# Side-chain swaps in a minibinder against an anaerobic ribonucleoside-triphosphate reductase-activating protein

The target was the anaerobic ribonucleoside-triphosphate reductase-activating protein from Muribaculaceae.

Target sequence: MDTLRVIDIIEGTTVDGPGLRTSIYFAGCSHHCPGCHNVHTWDFESGSEMPITSLTDIIDEAGFNVTFSGGDPLLQHNIEALAKLASHIKETGKTLWCYTGFRYEQLEKMPNLKLLLEHIDVLVDGTFEQDKRDINLLFRGSSNQRLINLNATRNSHKIILWEDTACQHAK

Starting binder: QSYKAEFEIAKATYELDVDSDGELSVAQLESIFNQLTAKEQAKLVKFMRENGIKLKGVKNFRSYDNFHR

Predicted starting complex, target first:
Amino acid sequence: MDTLRVIDIIEGTTVDGPGLRTSIYFAGCSHHCPGCHNVHTWDFESGSEMPITSLTDIIDEAGFNVTFSGGDPLLQHNIEALAKLASHIKETGKTLWCYTGFRYEQLEKMPNLKLLLEHIDVLVDGTFEQDKRDINLLFRGSSNQRLINLNATRNSHKIILWEDTACQHAK
Amino acid sequence: QSYKAEFEIAKATYELDVDSDGELSVAQLESIFNQLTAKEQAKLVKFMRENGIKLKGVKNFRSYDNFHR
């Protein structure tokens, strides 16, 4: 049975991407950024193992678009299970945002992440850096972090940033 | 521009149908959000928090200010 280690699920949040989203907070982070706001998510043994079928049921019932957050979702032990969850989200017509402390350029060199990244619409990459903190930024804590439109970036072979537009509707 | 004037403009512009408990429905907020950029959505959420307007049935209705900033 495919499971993922989940600390919390927040339905209808407005802080982890545009609109109302279901945010899944995964356990485990090795970046340990000074000033991190999610220290409680660093322990890889926190939360509980949840079957991906339980996660898909929660997502489908709520009906919102989805964000992967927490510690670092890309450090989940079972990346194949995370890719299956991401595939389901996209197949049901929702957008998927993902937070990571890695930079995109690092991830391009990790072939085990390829299938997962193909299902992510926007990657919020980079570690929180306290000396670059800016409370006016949307969906990121410090100016070094990027909101990367992964679909556009893959198609153009250069970093394309997400653009904030009214009536934004990505499938 | 004063806080009160900004409140009346926002209320009229968004046509907020707040019930007797100070709550707005999820369906109404989603309808409004679909017409707004994320920056405008964040302003509306901040306005709702500052004026005590809550979202019916949502456990963690949060503004932009505490998690990823």

All structures and binding outcomes below were computed, and none was measured.

## Gln41→Ile

Gln41→Ile was predicted to bind more weakly than the starting design, which served as the reference. Gln41, in the binder's second helix, had hydrogen-bonded to the backbone of target Gly19. Isoleucine has no polar group to do so and only grazed that residue. Binder Phe33 also lost contact with target Thr14, and new hydrogen bonds from binder Tyr64 and Arg69 apparently did not compensate.

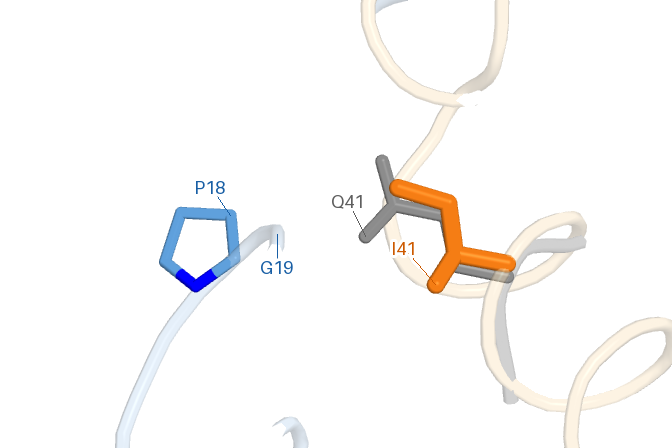
Gln41→Ile beside target Pro18 and Gly19, with the old side chain gray, the new one orange and target residues blue, as in all close-ups. Each close-up shows one of several predicted models, with close polar atoms joined by dashes; the description keeps to bonds found in a majority of the models.

## Leu55→Lys

Predicted binding was also weaker with Leu55→Lys. The binder's loop leucine had rested against target Leu20, whereas lysine only brushed Leu20 and Gly12, and the binder shifted. A charged side chain was probably a poor partner for this nonpolar spot.

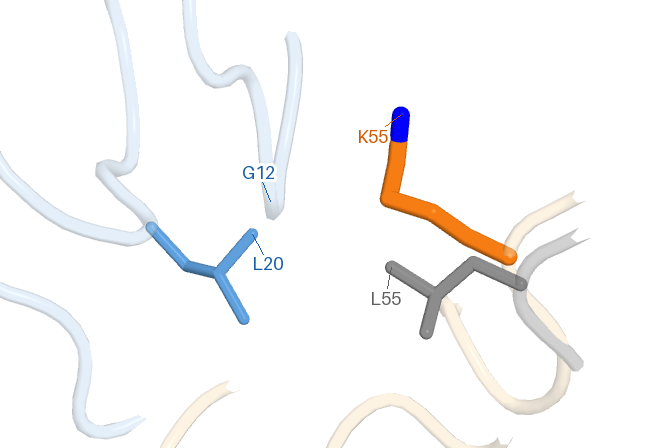
Leu55→Lys with target Gly12 and Leu20.

## Asn34→Leu/Val45→Gln/Asn66→Gln

This mutant was predicted to bind more weakly than the reference. Leu34, in the first helix, gained packing against target Ala170, and Gln45, in the second, kept valine's contact with target Thr14 while adding a hydrogen bond to it. Gln66 lost only a marginal contact with target His37. These contacts did not explain the decline.

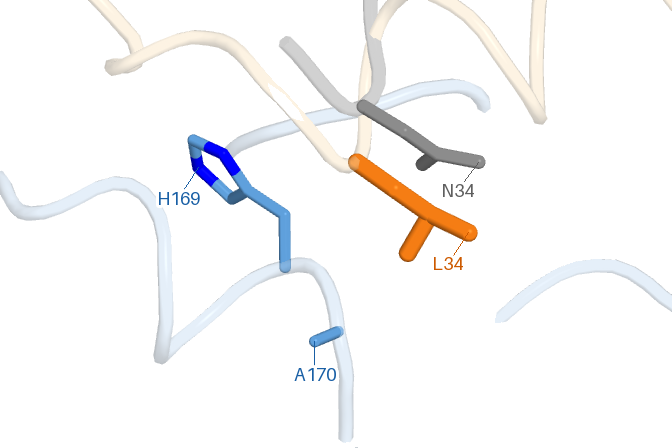
Asn34→Leu near target His169 and Ala170.

## Gln41→Thr/Ser63→His/His68→Tyr

Together, these swaps weakened predicted binding. Thr41 gave up the hydrogen bond to target Gly19, and His63, like the serine before it, lay only loosely against target Val15. Tyr68 exchanged histidine's hydrogen bond to target Asp16 for packing on target His37. The binder moved, and its Arg69 formed a backbone hydrogen bond with target Gly141. Either lost bond could have contributed.

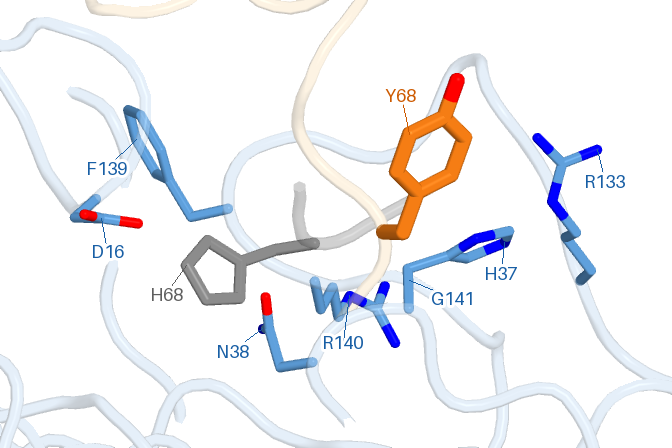
His68→Tyr among target residues including Asp16, His37 and Asn38.

## Val26→Trp

The Val26→Trp mutant was predicted to bind far more weakly. Valine, in the first helix, had packed against target Phe64. Tryptophan reached both Phe64 and Leu20, but the binder was displaced, bringing its Arg62 onto target Ile10. The large ring probably could not fit without disturbing the rest of the interface.

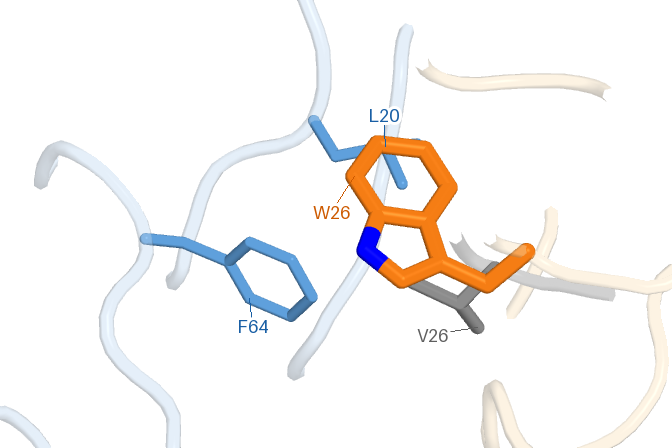
Val26→Trp against target Leu20 and Phe64.

## Glu30→Gln/Val58→Ile/Ser63→Pro

This combination was predicted to bind more tightly and became the reference. In the first helix, Glu30 had lain against target Leu20 and Phe64, and Gln30 kept the Phe64 contact. In the loop, Ile58 packed onto target Gly12, which valine had scarcely reached, while Pro63 stayed at the edge of target Val15. Removing a charge from a nonpolar surface, filling a gap and stiffening the loop were all plausible benefits, but no swap was tested alone.

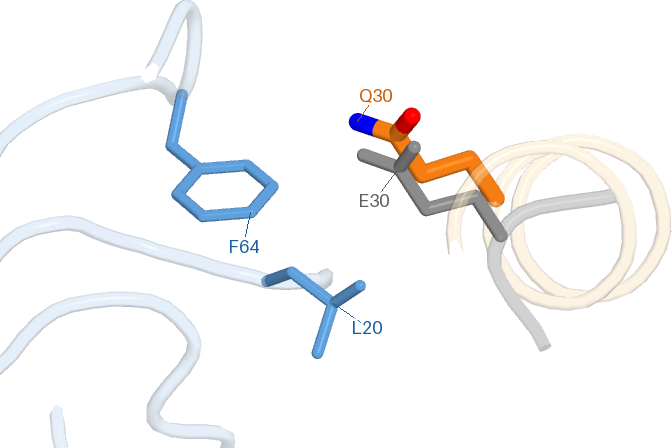
Glu30→Gln beside target Leu20 and Phe64.

## Gln41→Ala/Tyr64→Trp/Arg69→Gln

Far weaker binding than the new reference was predicted for this mutant. Ala41 lost the bond to target Gly19, and Trp64 lost tyrosine's packing on target Val15. The binder's terminal Arg69 had formed a salt bridge with target Asp16, hydrogen-bonded to Ser69 and lain against Tyr99 and Arg140; glutamine instead made a backbone hydrogen bond to target His37. Binder Asn66 also left target Ile135. The cost could not be assigned to any one swap.

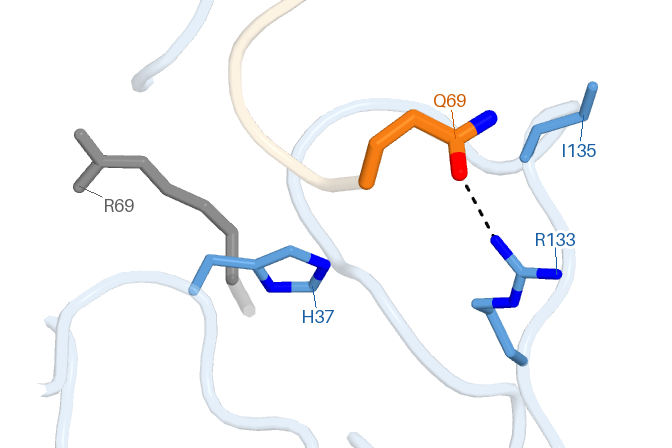
Arg69→Gln near target His37, Arg133 and Ile135, with the old binder superimposed on the new pose.

## Gln41→Ser

Gln41→Ser alone was predicted to bind far more weakly. Serine made no stable contact with the target, and binder Thr37 lost its packing on target Ala166. Since neither a short polar residue nor isoleucine could stand in, the bond to target Gly19 seemed to require both glutamine's reach and its polar tip.

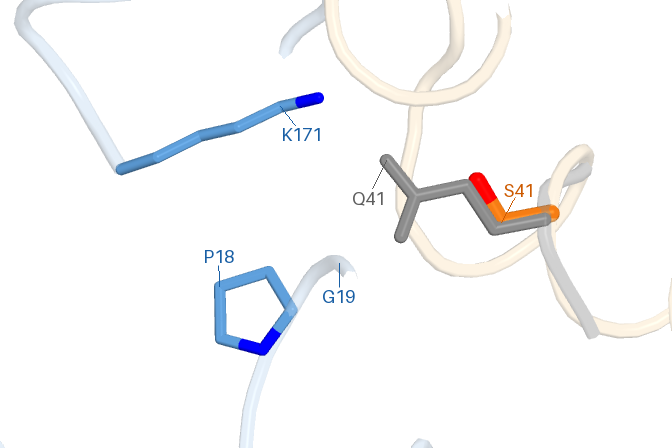
Gln41→Ser with target Pro18, Gly19 and Lys171.

## Phe67→Leu

Phe67→Leu left predicted binding about the same, and the reference was kept. Phenylalanine, in the binder's tail, had packed on target His37, whereas leucine engaged it through a backbone hydrogen bond. An aromatic ring appeared unnecessary here.

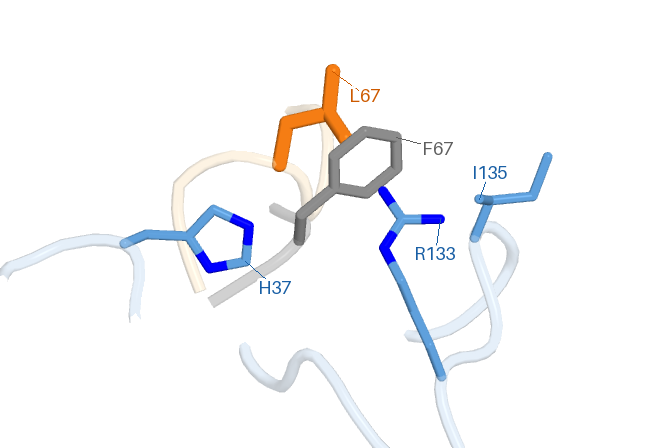
Phe67→Leu near target His37, Arg133 and Ile135.

## Arg69→Lys

The Arg69→Lys mutant was predicted to bind about as tightly as the reference and was not adopted. Lysine kept the packing on target Tyr99 but lost the contacts with Asp16, Ser69 and Arg140, suggesting that even the salt bridge was dispensable. Elsewhere, binder Ala38 gained contact with target Pro18, and binder Phe61 left target Thr14.

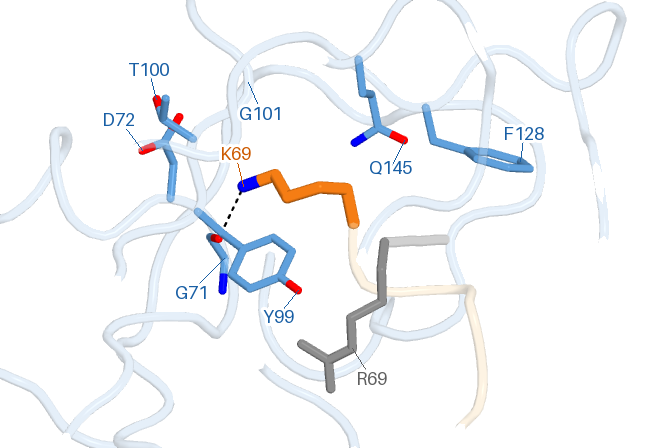
Arg69→Lys among target residues including Asp72, Tyr99 and Phe128, with the old binder superimposed on the new pose.

## Leu36→Tyr/Phe61→Gln/Phe67→Thr

Predicted binding weakened with these loop swaps. Tyr36, like leucine, merely skimmed target Ala166. Gln61 gave up phenylalanine's packing on target Thr14, Thr67 loosened the contact with target His37, and binder Arg69 left target Arg140. The combined loss of nonpolar packing was a possible cause.

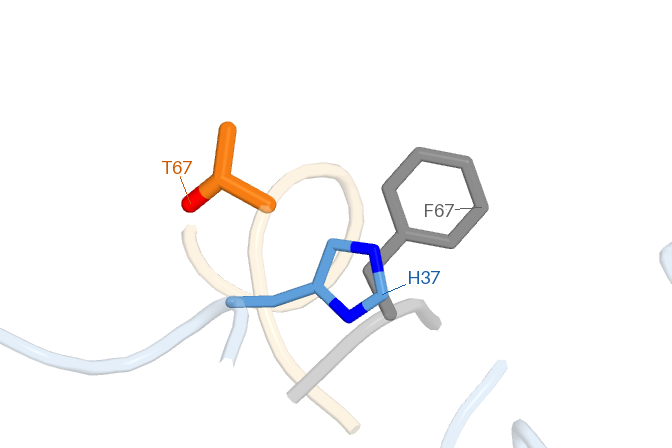
Phe67→Thr beside target His37, with the old binder superimposed on the new pose.

## Phe67→Tyr

Phe67→Tyr made little difference to predicted binding, so phenylalanine stayed. Tyrosine preserved the packing on target His37 and added a backbone hydrogen bond to it. As with leucine, that bond brought no net gain, suggesting that the position accepted various large side chains.

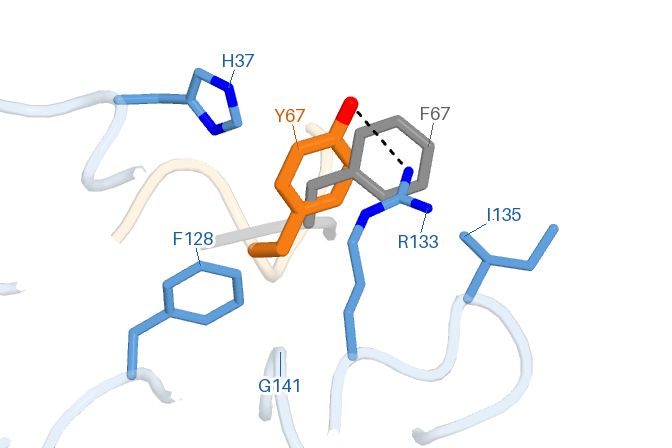
Phe67→Tyr among target residues including His37, Arg133 and Ile135.

## Ala38→Phe/Ala42→Met/Leu55→Glu

This mutant was predicted to bind far more weakly, and its position on the target could not be modelled reliably. In the reference, Ala38 of the second helix sat against target Phe139 and hydrogen-bonded through its backbone to target Asp164, Ala42 lay near target Leu138, and Leu55 covered target Leu20. Crowding at the alanine sites or a charge beside Leu20 could each have disrupted the fit.

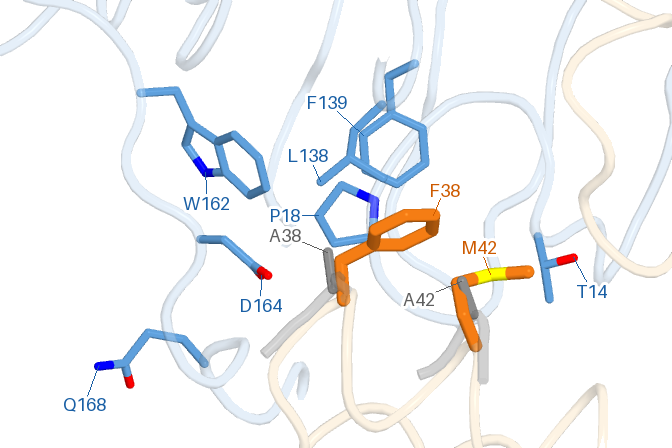
Ala38→Phe and Ala42→Met with target residues including Leu138, Phe139 and Asp164.

## Leu36→Met

With Leu36→Met, predicted binding was essentially unchanged, and the swap was not carried forward. Both side chains, in the loop between the helices, only grazed target Thr165 and Ala166, consistent with a peripheral role. Binder Asn66 lost contact with target Ile135 at no evident cost.

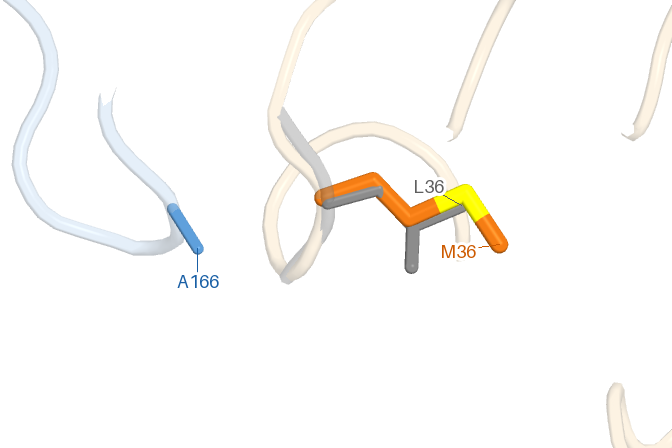
Leu36→Met beside target Ala166.

## Lys39→Glu

The charge reversal Lys39→Glu was predicted to bind more weakly. The backbone hydrogen bond from the second helix to target Asp164 survived, but glutamate placed a negative charge near that aspartate, making repulsion a likely cause. In the binder's tail, Asn66 also left target Ile135, and Arg69 left target Asp16 and Arg140.

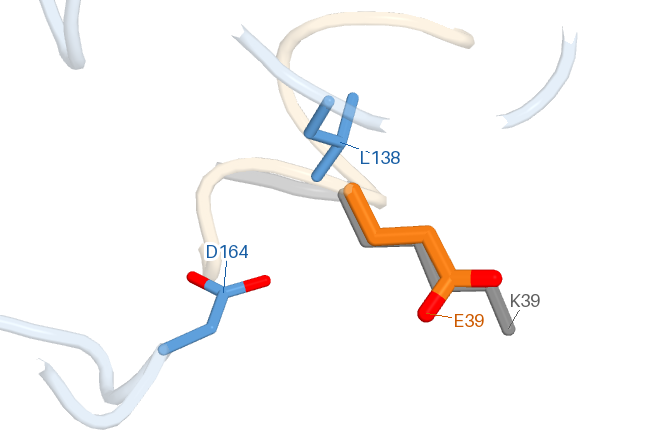
Lys39→Glu near target Leu138 and Asp164.

## Ile9→Thr

Ile9→Thr was predicted to bind more tightly and became the reference. Neither side chain, in the binder's first strand, made stable contact with the target. The contacts offered no explanation, although an indirect effect through the binder's fold was possible.

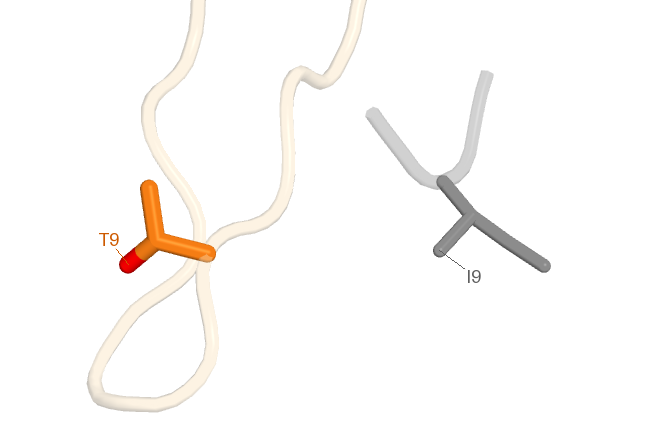
Ile9→Thr, with the old binder superimposed on the new pose and no target residue close enough to be drawn.

## The final design

The best design carried Ile9→Thr/Glu30→Gln/Val58→Ile/Ser63→Pro. It was predicted to bind far more tightly than the starting design, with a confidently modelled interface.

Final binder: QSYKAEFETAKATYELDVDSDGELSVAQLQSIFNQLTAKEQAKLVKFMRENGIKLKGIKNFRPYDNFHR

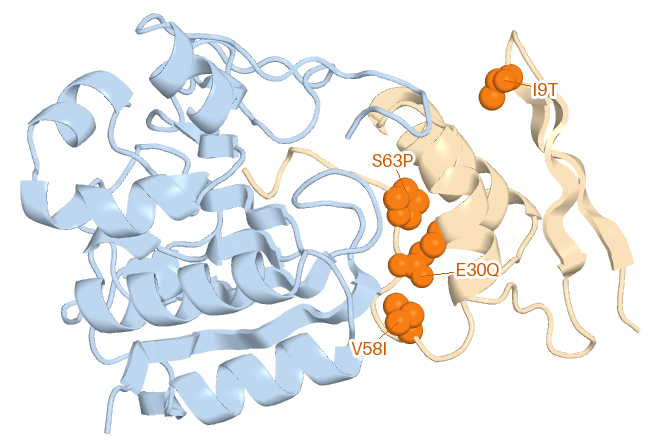
The final complex, with the target pale blue, the binder pale orange and side chains that differ from the start as orange spheres.

## What the predictions favor

The predictions favored close-fitting, uncharged side chains over target Leu20 and Phe64, supplied in the final design by binder Val26, Leu29, Gln30, Phe33, Leu55 and Ile58. Tryptophan at 26 and lysine at 55 were disfavored. The clearest preference was for glutamine at binder position 41, long and polar enough to bond to the backbone of target Gly19.

Near target Phe139 and Asp164, the models favored avoiding a negative charge at binder position 39 and, less certainly, keeping positions 38 and 42 small. Binder Tyr64 ended up packed against target Val15, Leu138 and Phe139 and hydrogen-bonded to the nearby backbone, though it was never swapped alone. Binder positions 36, 67 and 69 tolerated similar side chains. Added bulk or extra contacts did not by themselves tighten predicted binding.